Mutating a nanobody against a Flavobacterium T9SS type A sorting domain

A tyrosine on a strand near the target's C-terminus meets side chains from all three CDRs of the starting nanobody. The target is a T9SS type A sorting domain-containing protein from Flavobacterium, possibly just one domain of it.

Target sequence: ATLDLFGTLAAYPNPTSGSFEIEIPTKDKEVTIELYNFGGQLVSAKNYVIENGKVQLTLENQPSGIYAAKIYFETPEYIKIIKK

Starting nanobody: QVQLQESGGGTVQPGGSLKLSCSAAPERARRIITWGWFRQAPGQEREFVAGIITILDSTYYADSVKGRFTISRDNAMNAVYLQMNSVKAEDTAVYYCAARKDLVGSSDPNDYDYWGQGTQVTVSS

Predicted complex (target, then binder):
Amino acid sequence: ATLDLFGTLAAYPNPTSGSFEIEIPTKDKEVTIELYNFGGQLVSAKNYVIENGKVQLTLENQPSGIYAAKIYFETPEYIKIIKK
Amino acid sequence: QVQLQESGGGTVQPGGSLKLSCSAAPERARRIITWGWFRQAPGQEREFVAGIITILDSTYYADSVKGRFTISRDNAMNAVYLQMNSVKAEDTAVYYCAARKDLVGSSDPNDYDYWGQGTQVTVSS
Repeated sequence: ATLDLFGTLAAYPNPTSGSFEIEIPTKDKEVTIELYNFGGQLVSAKNYVIENGKVQLTLENQPSGIYAAKIYFETPEYIKIIKK
Repeated sequence: QVQLQESGGGTVQPGGSLKLSCSAAPERARRIITWGWFRQAPGQEREFVAGIITILDSTYYADSVKGRFTISRDNAMNAVYLQMNSVKAEDTAVYYCAARKDLVGSSDPNDYDYWGQGTQVTVSS
């Protein structure tokens, strides 16, 4: 299978019904994450507090579909999010 | 470090079809986040044709080609295609493949980081 090298981070659960978390292996206390919808439009851009190496996110107010997270971690990392 | 190479150009009759390909090397380089196809006719500025945001599999097109051209990629994700259907004389141009390492799609050629050398498409009767 072809390795998809958009980044090293992952979201769980994925697919999600709305809520998901991302494990971010950093000692930083916060991280900026941007969420984009299928059309490439910015849905949110927020600073998240990292707790126990994790960040909690939501797409509950958004339609089902494919989303991308851009995580400002060392270099930008990207995660594909599937909302059911 | 990313090198793009177009292929598939040539001469086609009006109303005909042609498929352009673009590949990125080295194969193991960071994946392209956004691909674009641009074209330039003699004496004209380079204009946007079609783009794809690979992580979203989201496509977008210039109005002049919408419904006639289709951008796509293969499962290996190091190549992109432009299927040109119902071609017109005004589609005659050098077609360029372009790539960027950002999620946000763009129709502005100044937003693209890597460019191919171009492939000529000529629509003539």

Numbering runs sequentially along each chain, with no antibody scheme, which makes that tyrosine Y78. The site also includes strand residues Y36, A68, K70 and K80, and loop residues F6 and F38. All structures and binding outcomes here are computed, not measured. Each round mutates the parent, the best design so far, and is judged against it.

1. S58V replaces a CDR2 serine that rests against target F38 and hydrogen-bonds to its backbone. For this variant, binding to the target probably deteriorates. No reliable pose emerges. Valine has no hydroxyl, so losing the hydrogen bond is a plausible cause.

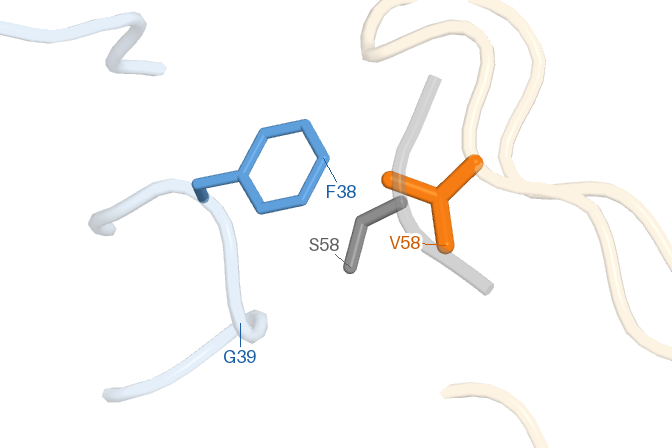
S58V near target F38 and G39, with the old side chain gray, the new one orange and target residues blue. Here and below, any dashes link polar atoms that lie close in one sampled model; a bond that most other predictions lack is treated as absent in the text.

2. Y60F removes the hydroxyl from a CDR2 tyrosine with no consistent target contact. The computed verdict is a large gain, and this variant becomes the parent. F60 only grazes target G39. A less polar ring may sit more easily beside that loop, but so light a contact does not explain the size of the gain.

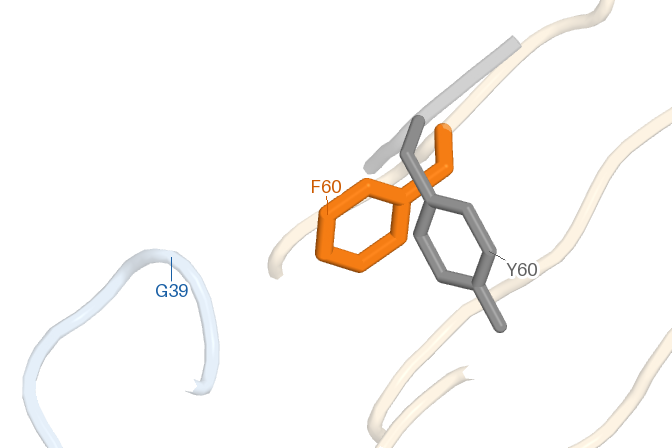
Y60F with target G39.

3. R28V changes a CDR1 arginine that brushes target L5. The predicted hold on the target is looser. V28 makes no lasting contact, perhaps because it lacks arginine's reach or charge.

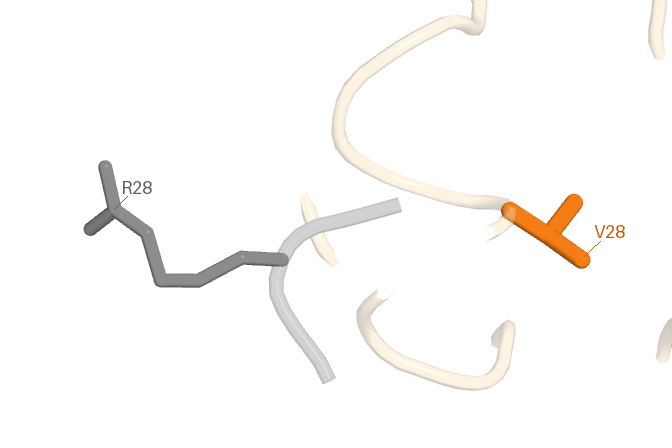
R28V, with the old binder laid onto the new pose and no target residue close enough to draw.

4. I33V+L103M alters CDR1 I33, which lies against target F6 and Y78, and CDR3 L103, which lies against target Y36 and Y78. Predicted affinity falls far below the parent's. Both positions keep those partners and M103 adds target A68, but binder R31 leaves F6. The fit around Y78 may be poorer, though neither mutation can be blamed alone.

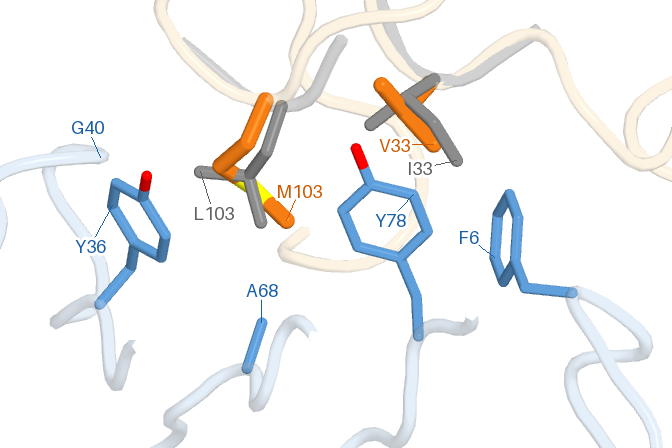
I33V+L103M with target F6, Y36, G40, A68 and Y78.

5. R28M puts a long, uncharged side chain in place of the arginine that skims target L5. When it enters the parent, modelled binding declines. M28 finds no regular partner, and binder R31 and I33 both lose target F6. Since length alone does not suffice, arginine's charged tip may help position CDR1.

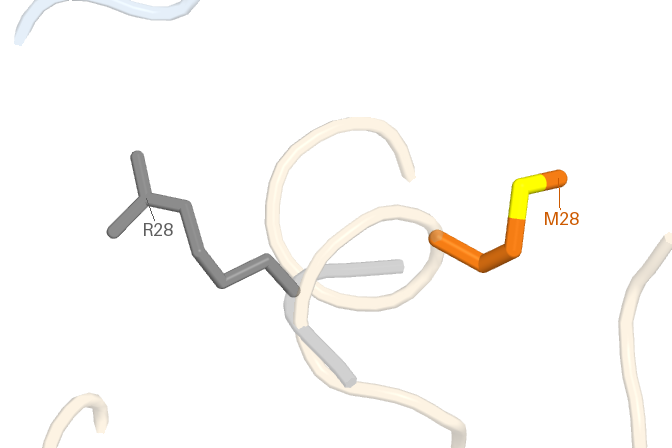
R28M, with the old binder laid onto the new pose and no target residue near enough to show.

6. S58Q offers a longer polar side chain where serine bonds to the backbone of target F38. Binding probably weakens. Q58 only brushes F38 and G39, without the hydrogen bond. Framework R73 and N75 gain polar contacts with target D4, although R73 also nears the like-charged target K80. Together with S58V, this suggests that the spot needs a short hydrogen-bonding group.

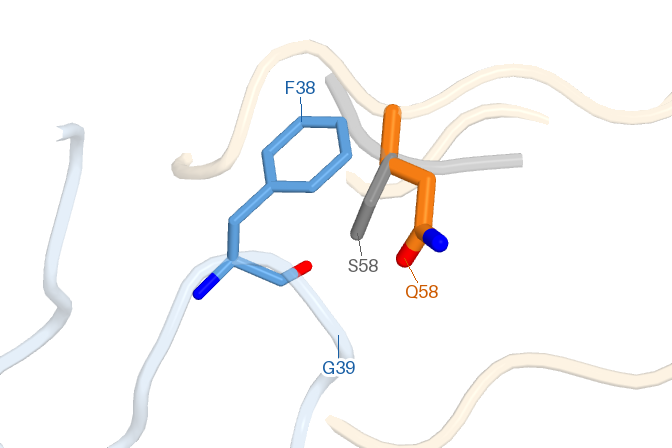
S58Q with target F38 and G39.

7. I33Y brings an aromatic ring to the CDR1 position touching target F6 and Y78. The computed verdict is a large loss. The complex cannot be modelled with confidence, possibly because a third ring crowds the two already there.

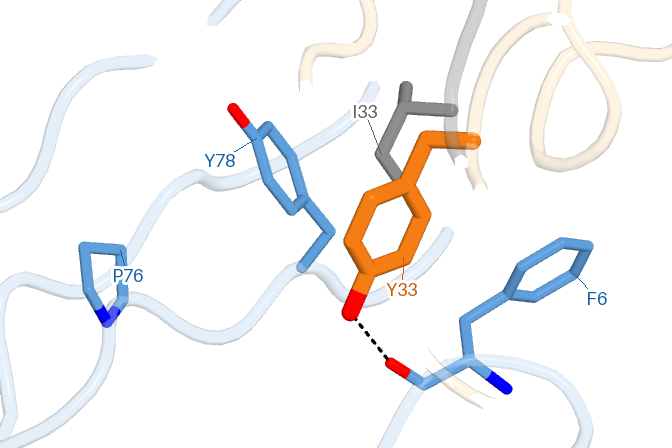
I33Y with target F6, P76 and Y78.

8. I55M changes a CDR2 isoleucine nestled among target F6, A68, Y78, I79 and K80. The hold is expected to loosen. M55 keeps all these neighbours except F6, suggesting that a branched side chain meets that ring better than a flexible, linear one.

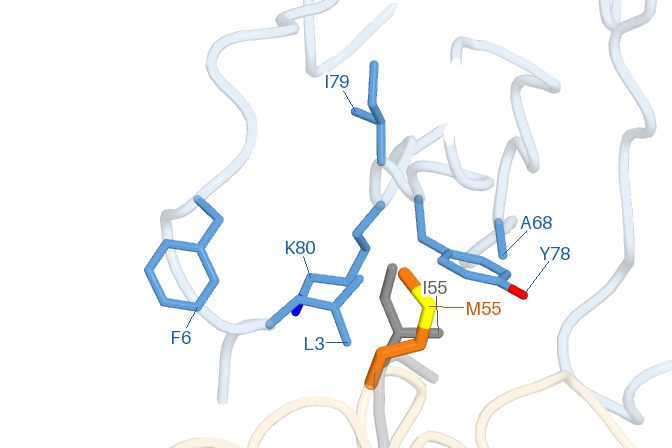
I55M with target L3, F6, A68, Y78, I79 and K80.

9. R31I+R100H replaces two arginines. In CDR1, R31 touches target F6, forms a salt bridge with E77 and shares a backbone hydrogen bond with L5, while R100 in CDR3 has no stable contact. Predicted affinity improves on the parent, and both mutations carry forward. Neither new residue engages the target consistently, so the contacts do not explain the gain, and the credit cannot be divided.

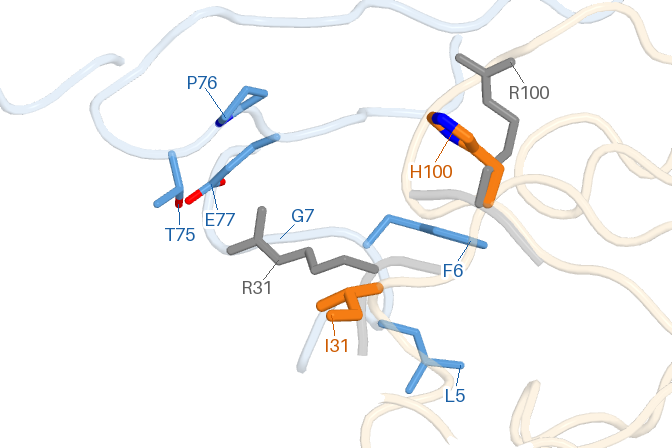
R31I+R100H with target L5, F6, G7, T75, P76 and E77.

10. S107D adds a negative charge at a CDR3 position with no regular target partner. With it, modelled binding declines. D107 also stays clear of the target, so any cause is probably indirect, such as a change in loop shape.

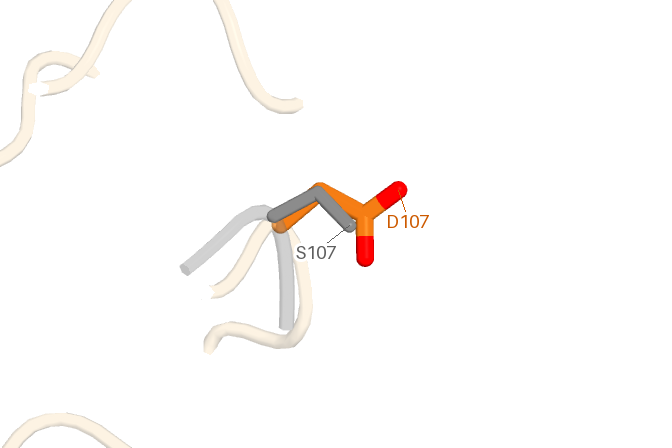
S107D, with no target residue close enough to draw.

11. I33R+T54P changes I33, which contacts target F6 and Y78, and CDR2 T54, which also contacts F6. Binding probably deteriorates. R33 keeps only Y78, P54 loses touch with the target, and binder L103 leaves target G40. A new salt bridge from binder D57 to target K80 apparently cannot offset the lost packing, though the two mutations are not separated.

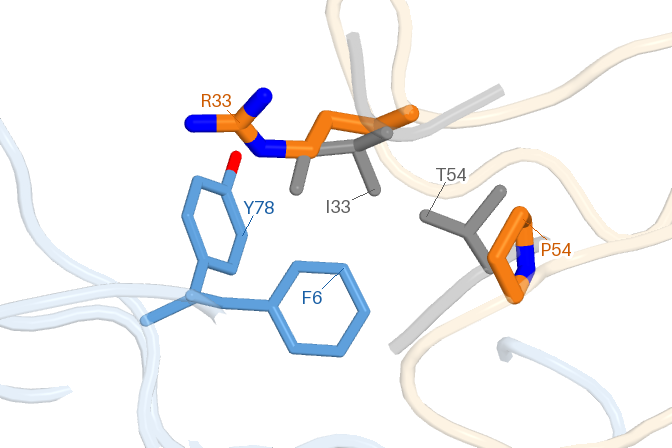
I33R+T54P with target F6 and Y78.

12. I55W+L56M alters adjacent CDR2 residues. I55 sits among target F6, A68 and Y78 through K80, while L56 covers target N37, F38, I66, Y67 and A68. The computed verdict is a heavy loss, with no trustworthy pose. Tryptophan may be too bulky here, but L56M could also contribute.

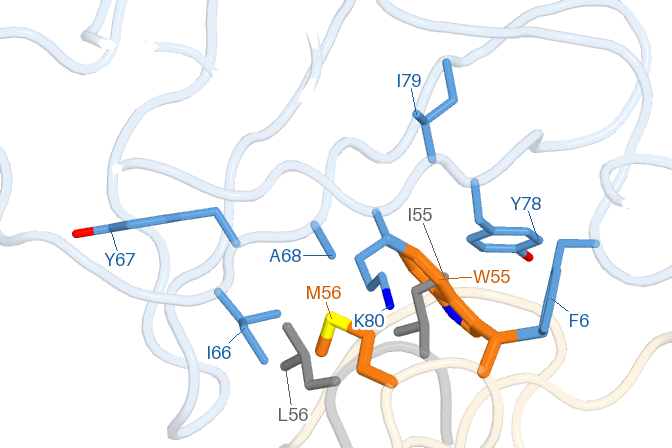
I55W+L56M with target F6, I66, Y67, A68, Y78, I79 and K80.

13. I55M+L56D changes the same pair, which together cover the target's strands around A68. The predicted hold is much looser, and the binding mode is uncertain. I55M alone cost less in round 8, so L56D probably adds to the damage. Burying a carboxylate against a largely nonpolar patch is generally costly.

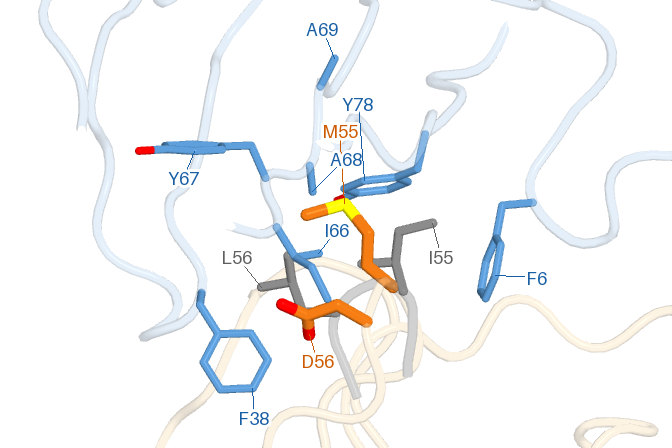
I55M+L56D, laid onto the earlier design's pose, with target F6, F38, I66, Y67, A68, A69 and Y78.

14. I33L moves the branch point of the side chain touching target F6 and Y78. Predicted affinity drops below the parent's. L33 still meets both rings, but binder D102 loses a hydrogen bond to Y78 and binder L103 loses target G40. Isoleucine's exact shape may help keep CDR3 seated.

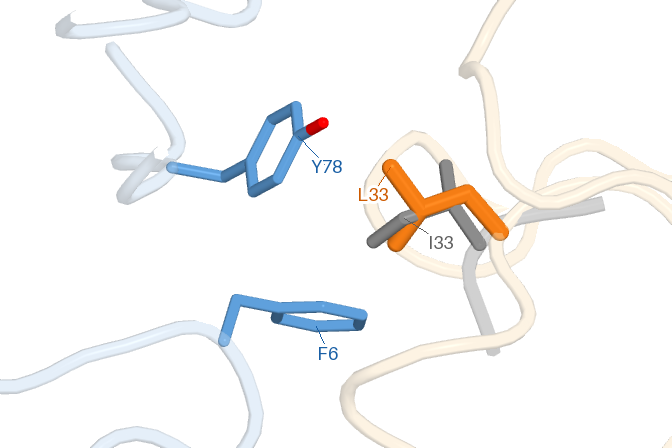
I33L with target F6 and Y78.

15. I55V trims a carbon from the isoleucine among target F6, A68, Y78, I79 and K80. Modelled binding improves, giving a new parent. V55 gives up I79 but, unlike methionine, retains F6. Binder D57 now forms a salt bridge with target K80, and binder R73 one with target D4, although D57 also approaches D4's like charge. The smaller branched residue may let CDR2 settle better.

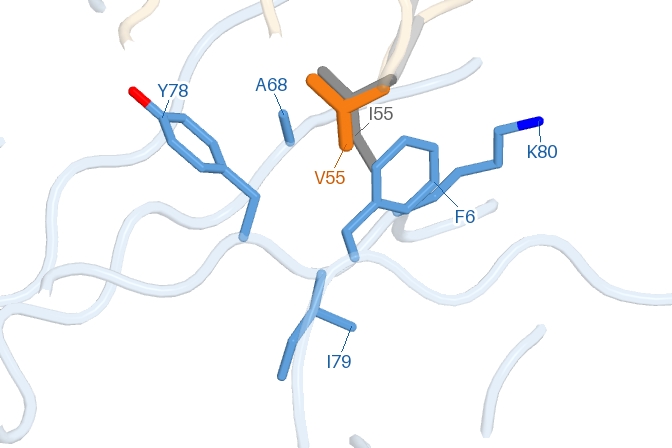
I55V with target F6, A68, Y78, I79 and K80.

16. R30Y+L103W introduces two aromatics. CDR1 R30 has no persistent contact, whereas L103 lies against target Y36, G40 and Y78 and hydrogen-bonds to Y78 through its backbone. Binding probably deteriorates sharply, and no dependable pose is found. Tryptophan may overfill the leucine's space, though R30Y is not tested separately.

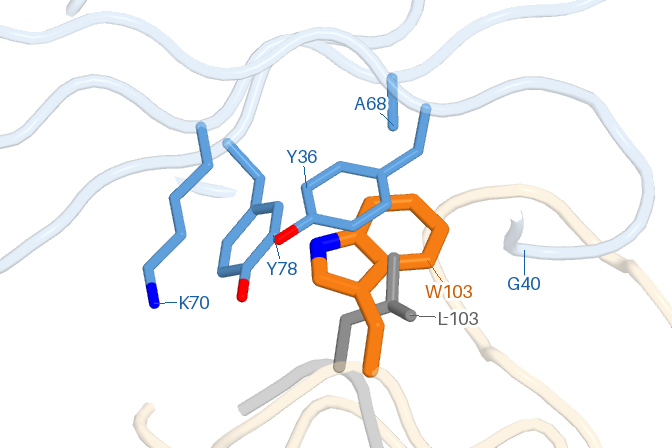
L103W, laid onto the earlier design's pose, with target Y36, G40, A68, K70 and Y78.

17. F60L+L103F exchanges residue types between F60, which rests on target G39, and L103, which meets target Y36, G40 and Y78. The computed verdict is neutral, and the parent stays. L60 loses G39, while F103 trades G40 for A68 and drops the backbone hydrogen bond. Binder D57 and D102 lose their bonds to target K80 and Y78, respectively. The ring's packing might compensate, but the separate effects are unknown.

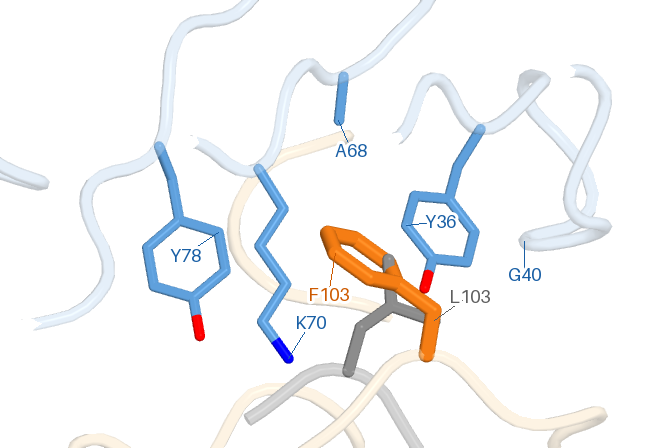
L103F with target Y36, G40, A68, K70 and Y78.

18. G105D replaces a CDR3 glycine that has no sustained target contact. The predicted hold is tighter, and the mutation joins the parent. D105 has no sustained contact either, so the gain is unexplained, although replacing glycine could stiffen the loop.

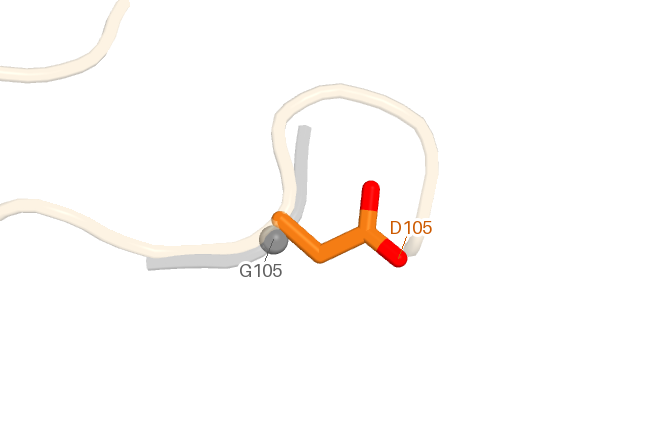
G105D, with no target residue near enough to show.

19. T54I makes the CDR2 threonine beside target F6 larger and nonpolar. Predicted affinity declines from the parent. I54 still touches F6, but binder I33 no longer does, suggesting that extra bulk at one position displaces another from the ring.

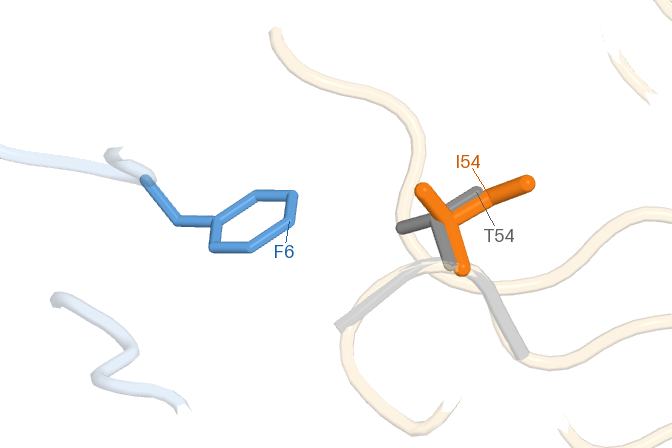
T54I with target F6.

The best design is the round 18 variant, R31I+I55V+Y60F+R100H+G105D. It is predicted to bind far better than the start, with a confidently modelled interface.

Final nanobody: QVQLQESGGGTVQPGGSLKLSCSAAPERARIIITWGWFRQAPGQEREFVAGIITVLDSTFYADSVKGRFTISRDNAMNAVYLQMNSVKAEDTAVYYCAAHKDLVDSSDPNDYDYWGQGTQVTVSS

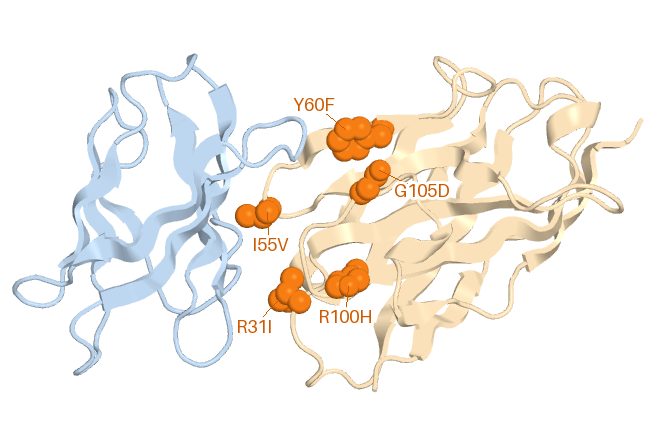
The final complex, with the target pale blue, the binder pale orange and side chains that differ from the start as orange spheres.

The predictions favor compact, branched side chains against this target's aromatic surface: isoleucine at binder position 33 for F6 and Y78, valine at 55 for F6, A68 and Y78, and leucine at 56 for the patch around F38 and I66. Leucine at 103 suits target Y36 and Y78, though phenylalanine is tolerated alongside F60L. Serine at 58 supplies the hydrogen bond to F38's backbone, and threonine at 54 leaves room around F6.

Around this core, the final model pairs binder D57, R73 and D102 with target K80, D4 and K70, respectively, although new salt bridges also appear in weaker-scoring variants. The predictions also favor R28, F60, D105 and the I31/H100 pair, for reasons the contacts leave unclear. They disfavor aspartate at 107 and variants that put large rings at 33 or 55, tryptophan at 103, or charge at 33 or 56, though most of those come from paired mutations.